Designing a minibinder against a thyroglobulin type-1 domain

The target is a type-1 domain of human thyroglobulin, the precursor of thyroid hormones. The site is a largely helical surface flanked by loops and a short strand.

Target sequence: PTTCEKSRTSGLLSSWKQARSQENPSPKDLFVPACLETGEYARLQASGAGTWCVDPASGEELRPGSSSSAQC

Starting binder, 89 residues: SSKLAGIYTFLAIAFGGNAIAPPHGSPEAKRYAEYRRRIADKMEKKPLSEAQSDRVDDLLKERDNRQIDRGPLTDEALADIILDAIDEV

Structure prediction before any mutation:
Amino acid sequence: PTTCEKSRTSGLLSSWKQARSQENPSPKDLFVPACLETGEYARLQASGAGTWCVDPASGEELRPGSSSSAQC
Amino acid sequence: SSKLAGIYTFLAIAFGGNAIAPPHGSPEAKRYAEYRRRIADKMEKKPLSEAQSDRVDDLLKERDNRQIDRGPLTDEALADIILDAIDEV
Repeated sequence: PTTCEKSRTSGLLSSWKQARSQENPSPKDLFVPACLETGEYARLQASGAGTWCVDPASGEELRPGSSSSAQC
Repeated sequence: SSKLAGIYTFLAIAFGGNAIAPPHGSPEAKRYAEYRRRIADKMEKKPLSEAQSDRVDDLLKERDNRQIDRGPLTDEALADIILDAIDEV
């Protein structure tokens, strides 16, 4: 599995654990990256805190706080 | 119950995608909606029992331990784990 796929699995496990233990979990406290079918990060990521653009290979945020879809 | 709300929030995270929500009517949107519908139907508006939740934990841990042999946790595999846990208890 790719870095994105490992991170997604880890995030889903954390999200599940939170769902079991919390009555109303907040989506903005959870990060579950979106992966392309190729296994790379989708360029546009989303969470309860907003959207941002990442490098497809590394998942590194390109512009903190940016939501520009043109860069994604 | 509030536990029910928690599981629905998890399903939205898992099957709504972390990218911008798929366009209405797209194949991805239809697939995700089908996973959510199948799980919700089997839940019958009840939260998962503690035994069902423990079974999901076990299956997820087993799947995570077997990533090298089975590849990544796909959306389909996740849906199957949840559906299987509901059916088995």

Every structure and binding outcome here comes from prediction, and none has been measured.

At the start, the binder's Ile7 and Phe10 in helix 1, and its Val56 and Leu60 in helix 3, surround target Trp16. Binder Glu50, Asp54 and Asp57 form salt bridges with target Arg20. Each mutant carries swaps in the working design, meaning the best binder so far.

1. What happens if we swap Thr9 to Arg in helix 1 and Asn65 to Trp in helix 3? The predicted effect is positive. Asn65 has no steady partner, whereas the tryptophan rests against target Leu13. Arg9 only grazes target Pro25, which the threonine contacts more fully. Covering a hydrophobic leucine is a plausible source of the gain, though the swaps arrive together and neither can claim it. Both enter the working design.

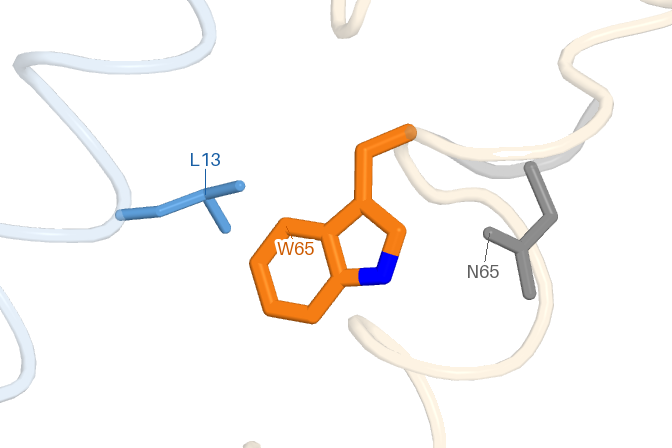
Asn65 to Trp beside target Leu13, with the old side chain gray, the new one orange and the target blue. Each close-up shows one of several predicted models, with close polar atoms joined by dashes; some don't hold up in repeat predictions, and the text doesn't count them.

2. How about Ile20 to Leu in a loop, with Ser53 to Tyr in helix 3? The predicted effect is probably negative, so we keep neither. Position 20 still meets target Leu44 and Ala46, and position 53 still meets target Trp16 and Arg20. Other contacts come and go, including the loss of binder Lys3 against target Gln22, but none clearly explains the result.

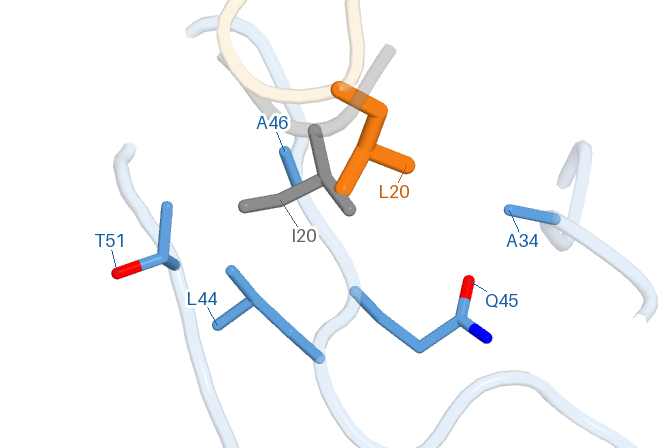
Ile20 to Leu among target Ala34, Leu44, Gln45, Ala46 and Thr51.

3. What do you expect from Gly6 to Phe in helix 1, plus the loop swaps Asn18 to Tyr and Pro72 to Lys? This mutant is expected to reduce affinity greatly and is dropped. Beforehand, Gly6 skims target Ala19, Asn18 lies against target Ala46, and Pro72 against target Pro1 and Glu5. Afterward, the binder cannot be placed reliably. Crowding by the rings or a loop loosened by losing proline could be responsible.

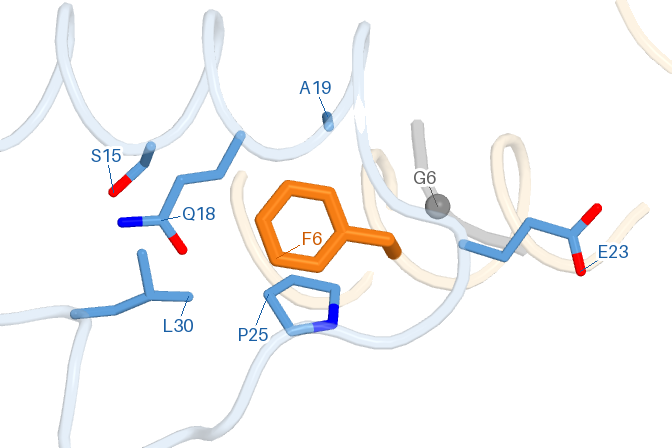
Gly6 to Phe near target Ser15, Gln18, Ala19 and Pro25.

4. Suppose we swap Ile13 to Tyr in helix 1 and Ala19 to Met in the following loop? The predicted effect is negative, and the working design stands. Tyr13 keeps the isoleucine's contact with target Val32 and adds target Leu30, while Met19 reaches target Ala34 from a previously idle position. Binder Ile20, however, loses target Ala46. The larger side chains may unsettle this edge of the interface even as they touch more of it.

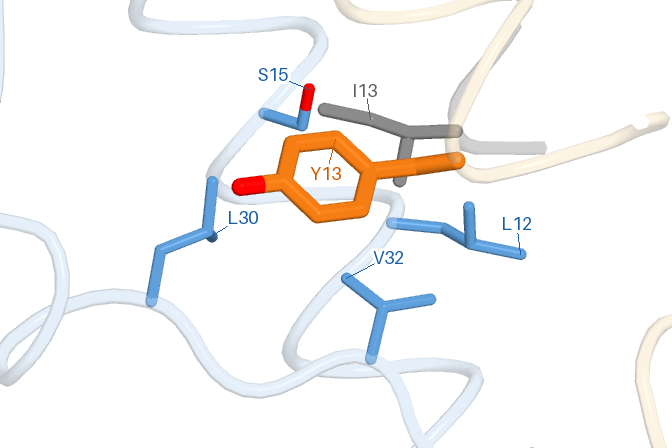
Ile13 to Tyr with target Leu12, Ser15, Leu30 and Val32.

5. How does helix 1 take Ser2 to Lys and Arg9 to Ile? The predicted effect is strongly negative, and both are discarded. Ser2 and Arg9 only brush target Gln22 and Pro25, respectively, yet the mutant has no dependable bound arrangement. Such light contacts do not explain so large a change.

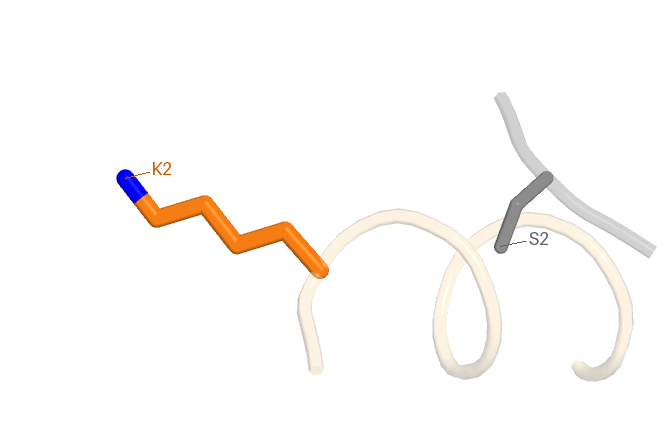
Ser2 to Lys, with the old binder laid onto the new pose and no target residue near enough to draw.

6. What follows from the loop swaps Ile20 to Tyr, Pro72 to His and Leu73 to Tyr? They are expected to reduce affinity sharply, so none stays. In the working design, Ile20 sits on target Leu44 and Ala46, and Pro72 on target Pro1 and Glu5. Binder Leu73 touches target Thr9 and Leu12, with a backbone hydrogen bond to the threonine. The mutant yields no trustworthy complex. Perhaps these loops cannot fit the rings, but we cannot single out a swap.

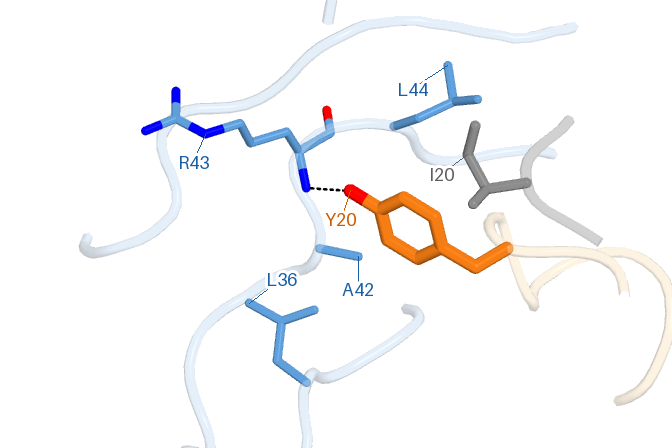
Ile20 to Tyr near target Leu36, Ala42, Arg43 and Leu44, with the old binder laid onto the new pose.

7. What if helix 3 gives up two charges, through Lys61 to Asn and Asp64 to Met? This pair is expected to enhance affinity. Neither old residue has a steady target contact, but Asn61 now meets target Leu13, and Met64 lies across target Thr9, Leu12 and Leu13. The binder shifts, bringing its Met43 onto target Trp16 and losing the backbone hydrogen bond from its Ala14 to target Arg8. Uncharged side chains probably suit the leucine patch because they cost less to take out of water. Both swaps carry forward.

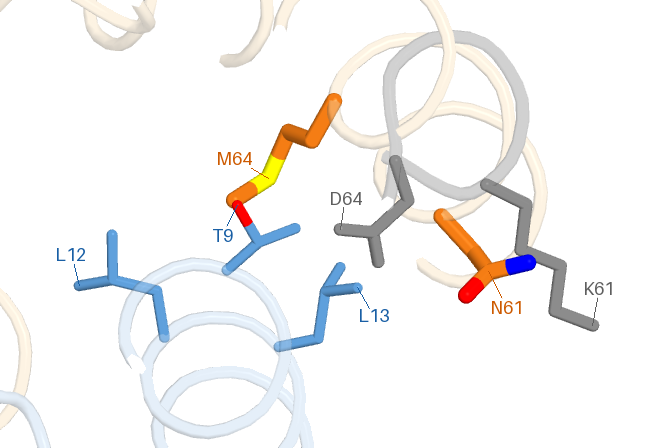
Asp64 to Met and Lys61 to Asn by target Thr9, Leu12 and Leu13, with the old binder laid onto the new pose.

8. Where do Asn18 to Met in the loop and Asp57 to Tyr in helix 3 leave us? Predicted affinity is about the same, and we keep the working design. Asp57 hydrogen-bonds to target Trp16 and pairs with target Arg20, while the tyrosine instead leans on target Leu13, Trp16 and Lys17. New packing may offset the lost polar bonds. Position 18 makes only glancing contact either way.

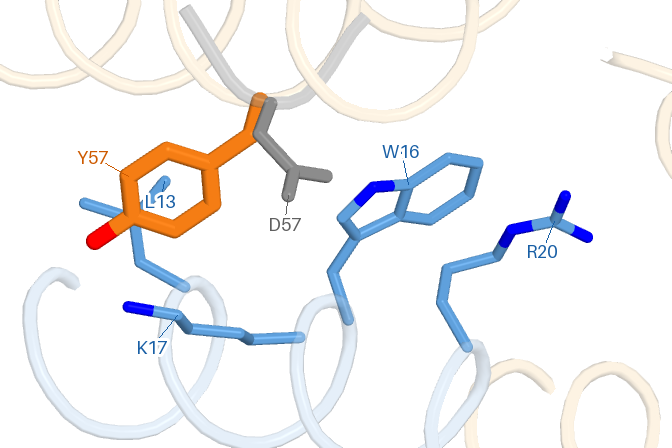
Asp57 to Tyr with target Leu13, Trp16, Lys17 and Arg20.

9. What comes of enlarging Gly6 to Ile and Ser53 to Trp? The predicted effect is roughly neutral, and neither is adopted. Ile6 settles against target Ala19 and Gln22, where glycine offers almost nothing, and Trp53 adds target Trp16 to the serine's contact with target Arg20. Meanwhile binder Met43, Val56 and Ile82 lose target Trp16, which suggests that the new packing merely replaces the old.

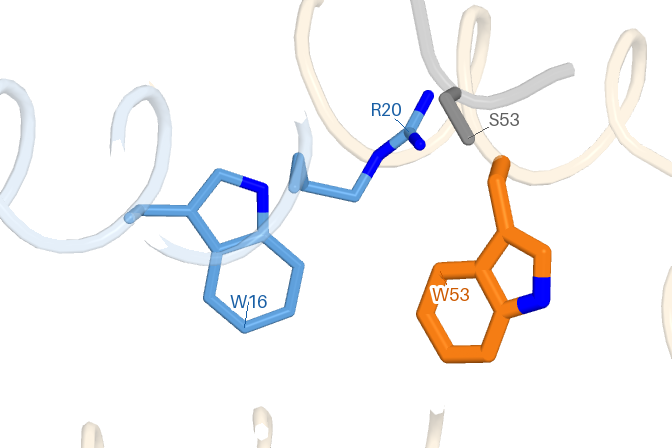
Ser53 to Trp beside target Trp16 and Arg20.

10. And Phe10 to Tyr in helix 1, together with Asn61 to Val in helix 3? Expected affinity hardly moves, so the working design is unchanged. Either ring contacts target Leu12, Ser15 and Trp16, and either residue at position 61 contacts target Leu13. Keeping the same partners probably accounts for the similar result.

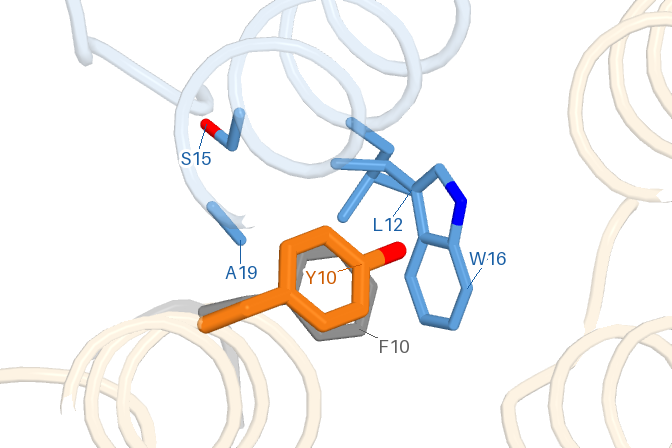
Phe10 to Tyr among target Leu12, Ser15, Trp16 and Ala19.

11. What if we shrink Arg9 to Ala and Trp65 to Leu? Little change in affinity is predicted, and the swaps are left behind. Trp65 spans target Lys6, Thr9, Ser10 and Leu13, whereas the leucine scarcely reaches Thr9. Position 9 touches the target only lightly in both designs. The contacts do not explain this tolerance, and the tryptophan may matter less here than its footprint suggests.

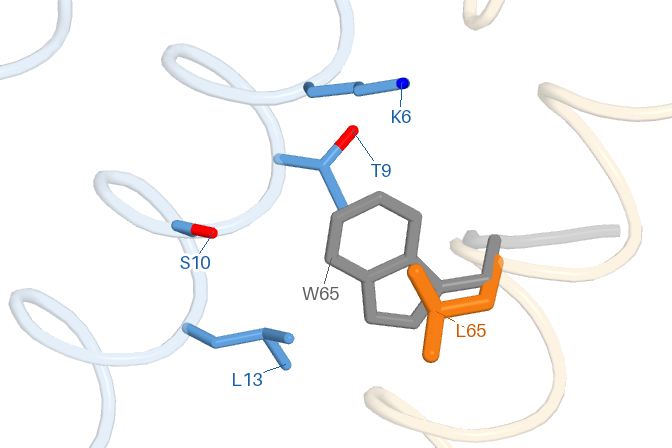
Trp65 to Leu with target Lys6, Thr9, Ser10 and Leu13.

12. How do Ser1 to Gln, Phe10 to Tyr and Leu73 to Asp fare together? The predicted effect is large and negative, and the mutant is set aside. Position 1, at the binder's tip, has no steady partner either way, and Tyr10 keeps the phenylalanine's neighbors. Leu73's backbone hydrogen bond to target Arg8 disappears, leaving Asp73 without a lasting contact. Since an earlier mutant tolerates Tyr10, suspicion falls on putting a charge in place of the loop's leucine.

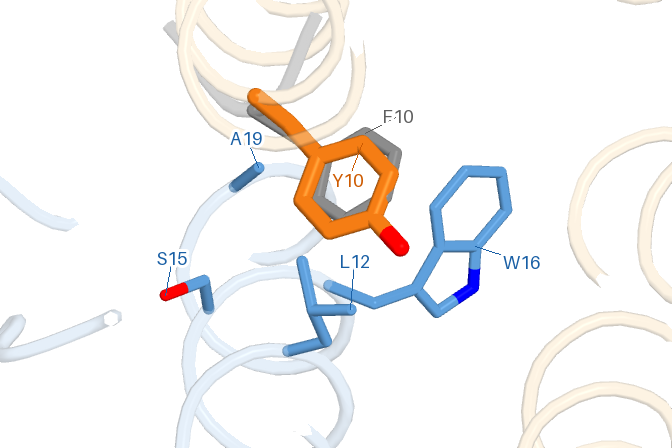
Phe10 to Tyr against target Leu12, Ser15, Trp16 and Ala19.

13. What about Ser53 to Trp with Ile68 to Ala, both in helix 3? These are expected to reduce affinity and are not retained. Ile68 contacts target Pro1 and Lys6, but the alanine meets target Thr9 instead. Trp53 again adds target Trp16 while binder Met43 and Val56 lose it. Trp53 has already appeared in a neutral mutant, so losing the isoleucine's reach is the likelier cause, though unproven.

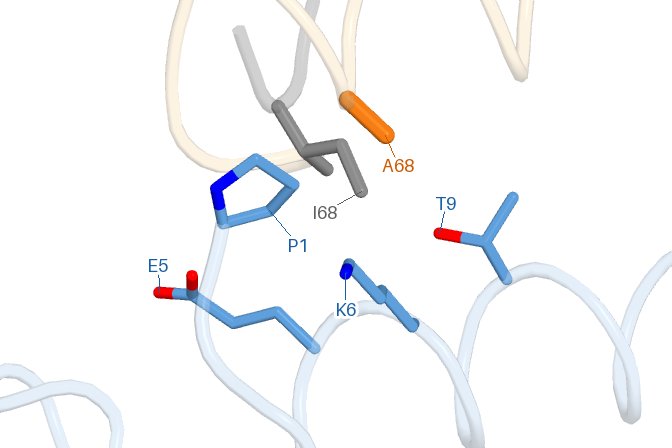
Ile68 to Ala near target Pro1, Glu5, Lys6 and Thr9.

14. What happens when Phe10 to Tyr comes with Asp69 to Glu in helix 3 and Glu76 to Gln in helix 4? The combination is expected to enhance affinity. Tyr10 keeps the ring's packing, adds target Ala19 and hydrogen-bonds to the backbone of target Leu12. The longer Glu69 rests on target Pro1, which the aspartate only grazes, while position 76 has no steady contact before or after. The hydrogen bond may help, but earlier Tyr10 mutants lack it, so context seems to matter. All three swaps join the working design.

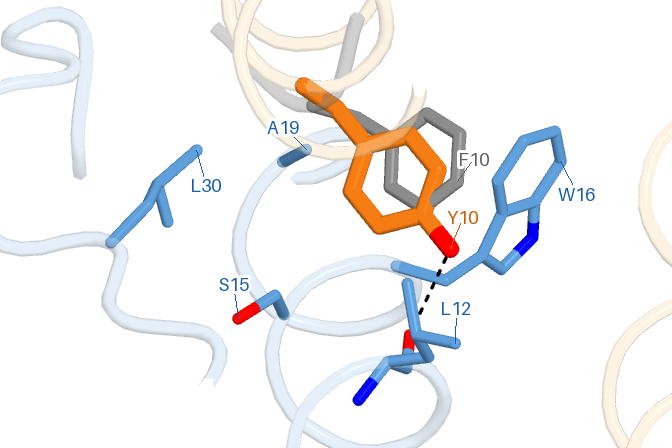
Phe10 to Tyr with target Leu12, Ser15, Trp16, Ala19 and Leu30.

15. What do we get by swapping Tyr10 to Phe and Ser53 to Trp? The predicted effect is negative, so neither is kept. Phe10 lacks the hydrogen bond to target Leu12 and the contact with target Ala19, and binder Ile7 loses target Ala19 and Arg20. Trp53 touches target Trp16 as well as Arg20. This supports a role for the tyrosine's hydroxyl, although Trp53 may share the blame.

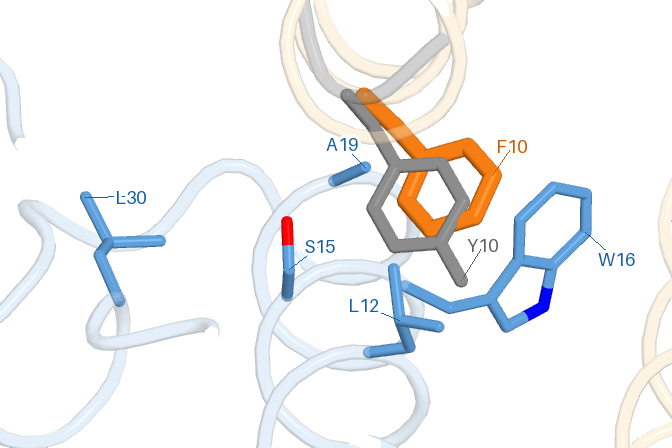
Tyr10 to Phe with target Leu12, Ser15, Trp16, Ala19 and Leu30.

The best design overall is mutant 14, with a predicted effect that is strongly positive relative to the start. It carries Thr9 to Arg, Phe10 to Tyr, Lys61 to Asn, Asp64 to Met, Asn65 to Trp, Asp69 to Glu and Glu76 to Gln.

Final sequence: SSKLAGIYRYLAIAFGGNAIAPPHGSPEAKRYAEYRRRIADKMEKKPLSEAQSDRVDDLLNERMWRQIERGPLTDQALADIILDAIDEV

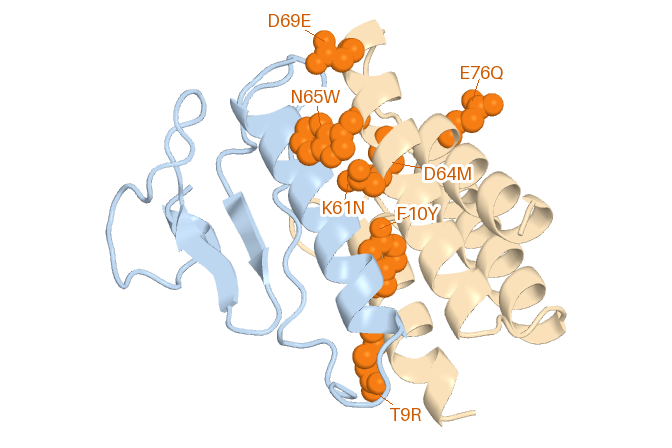
The whole final complex, with the target pale blue, the binder pale orange and side chains that differ from the start as orange spheres.

So what does this target want? The predictions favor a hydrophobic enclosure for target Trp16, built from binder Ile7, Met43, Val56, Leu60, Ile82 and an aromatic ring at position 10, preferably tyrosine when it can bond to the backbone of target Leu12. Acidic binder residues at 50, 54 and 57 complement target Arg20, though tyrosine appears tolerated at 57. Facing target Leu13, the predictions favor uncharged side chains at 61 and 64, such as asparagine or valine at the first and methionine at the second, while position 65 accepts tryptophan or leucine.

At the edges, they favor keeping binder Ile68 and Leu73. They disfavor the combinations that shorten 68, charge 73, put isoleucine at 9 with lysine at 2, or add aromatic rings at 6, 13, 18, 20, 72 and 73, although none of these swaps is tested alone. A large ring at binder position 53 brings no predicted gain in any mutant that carries one.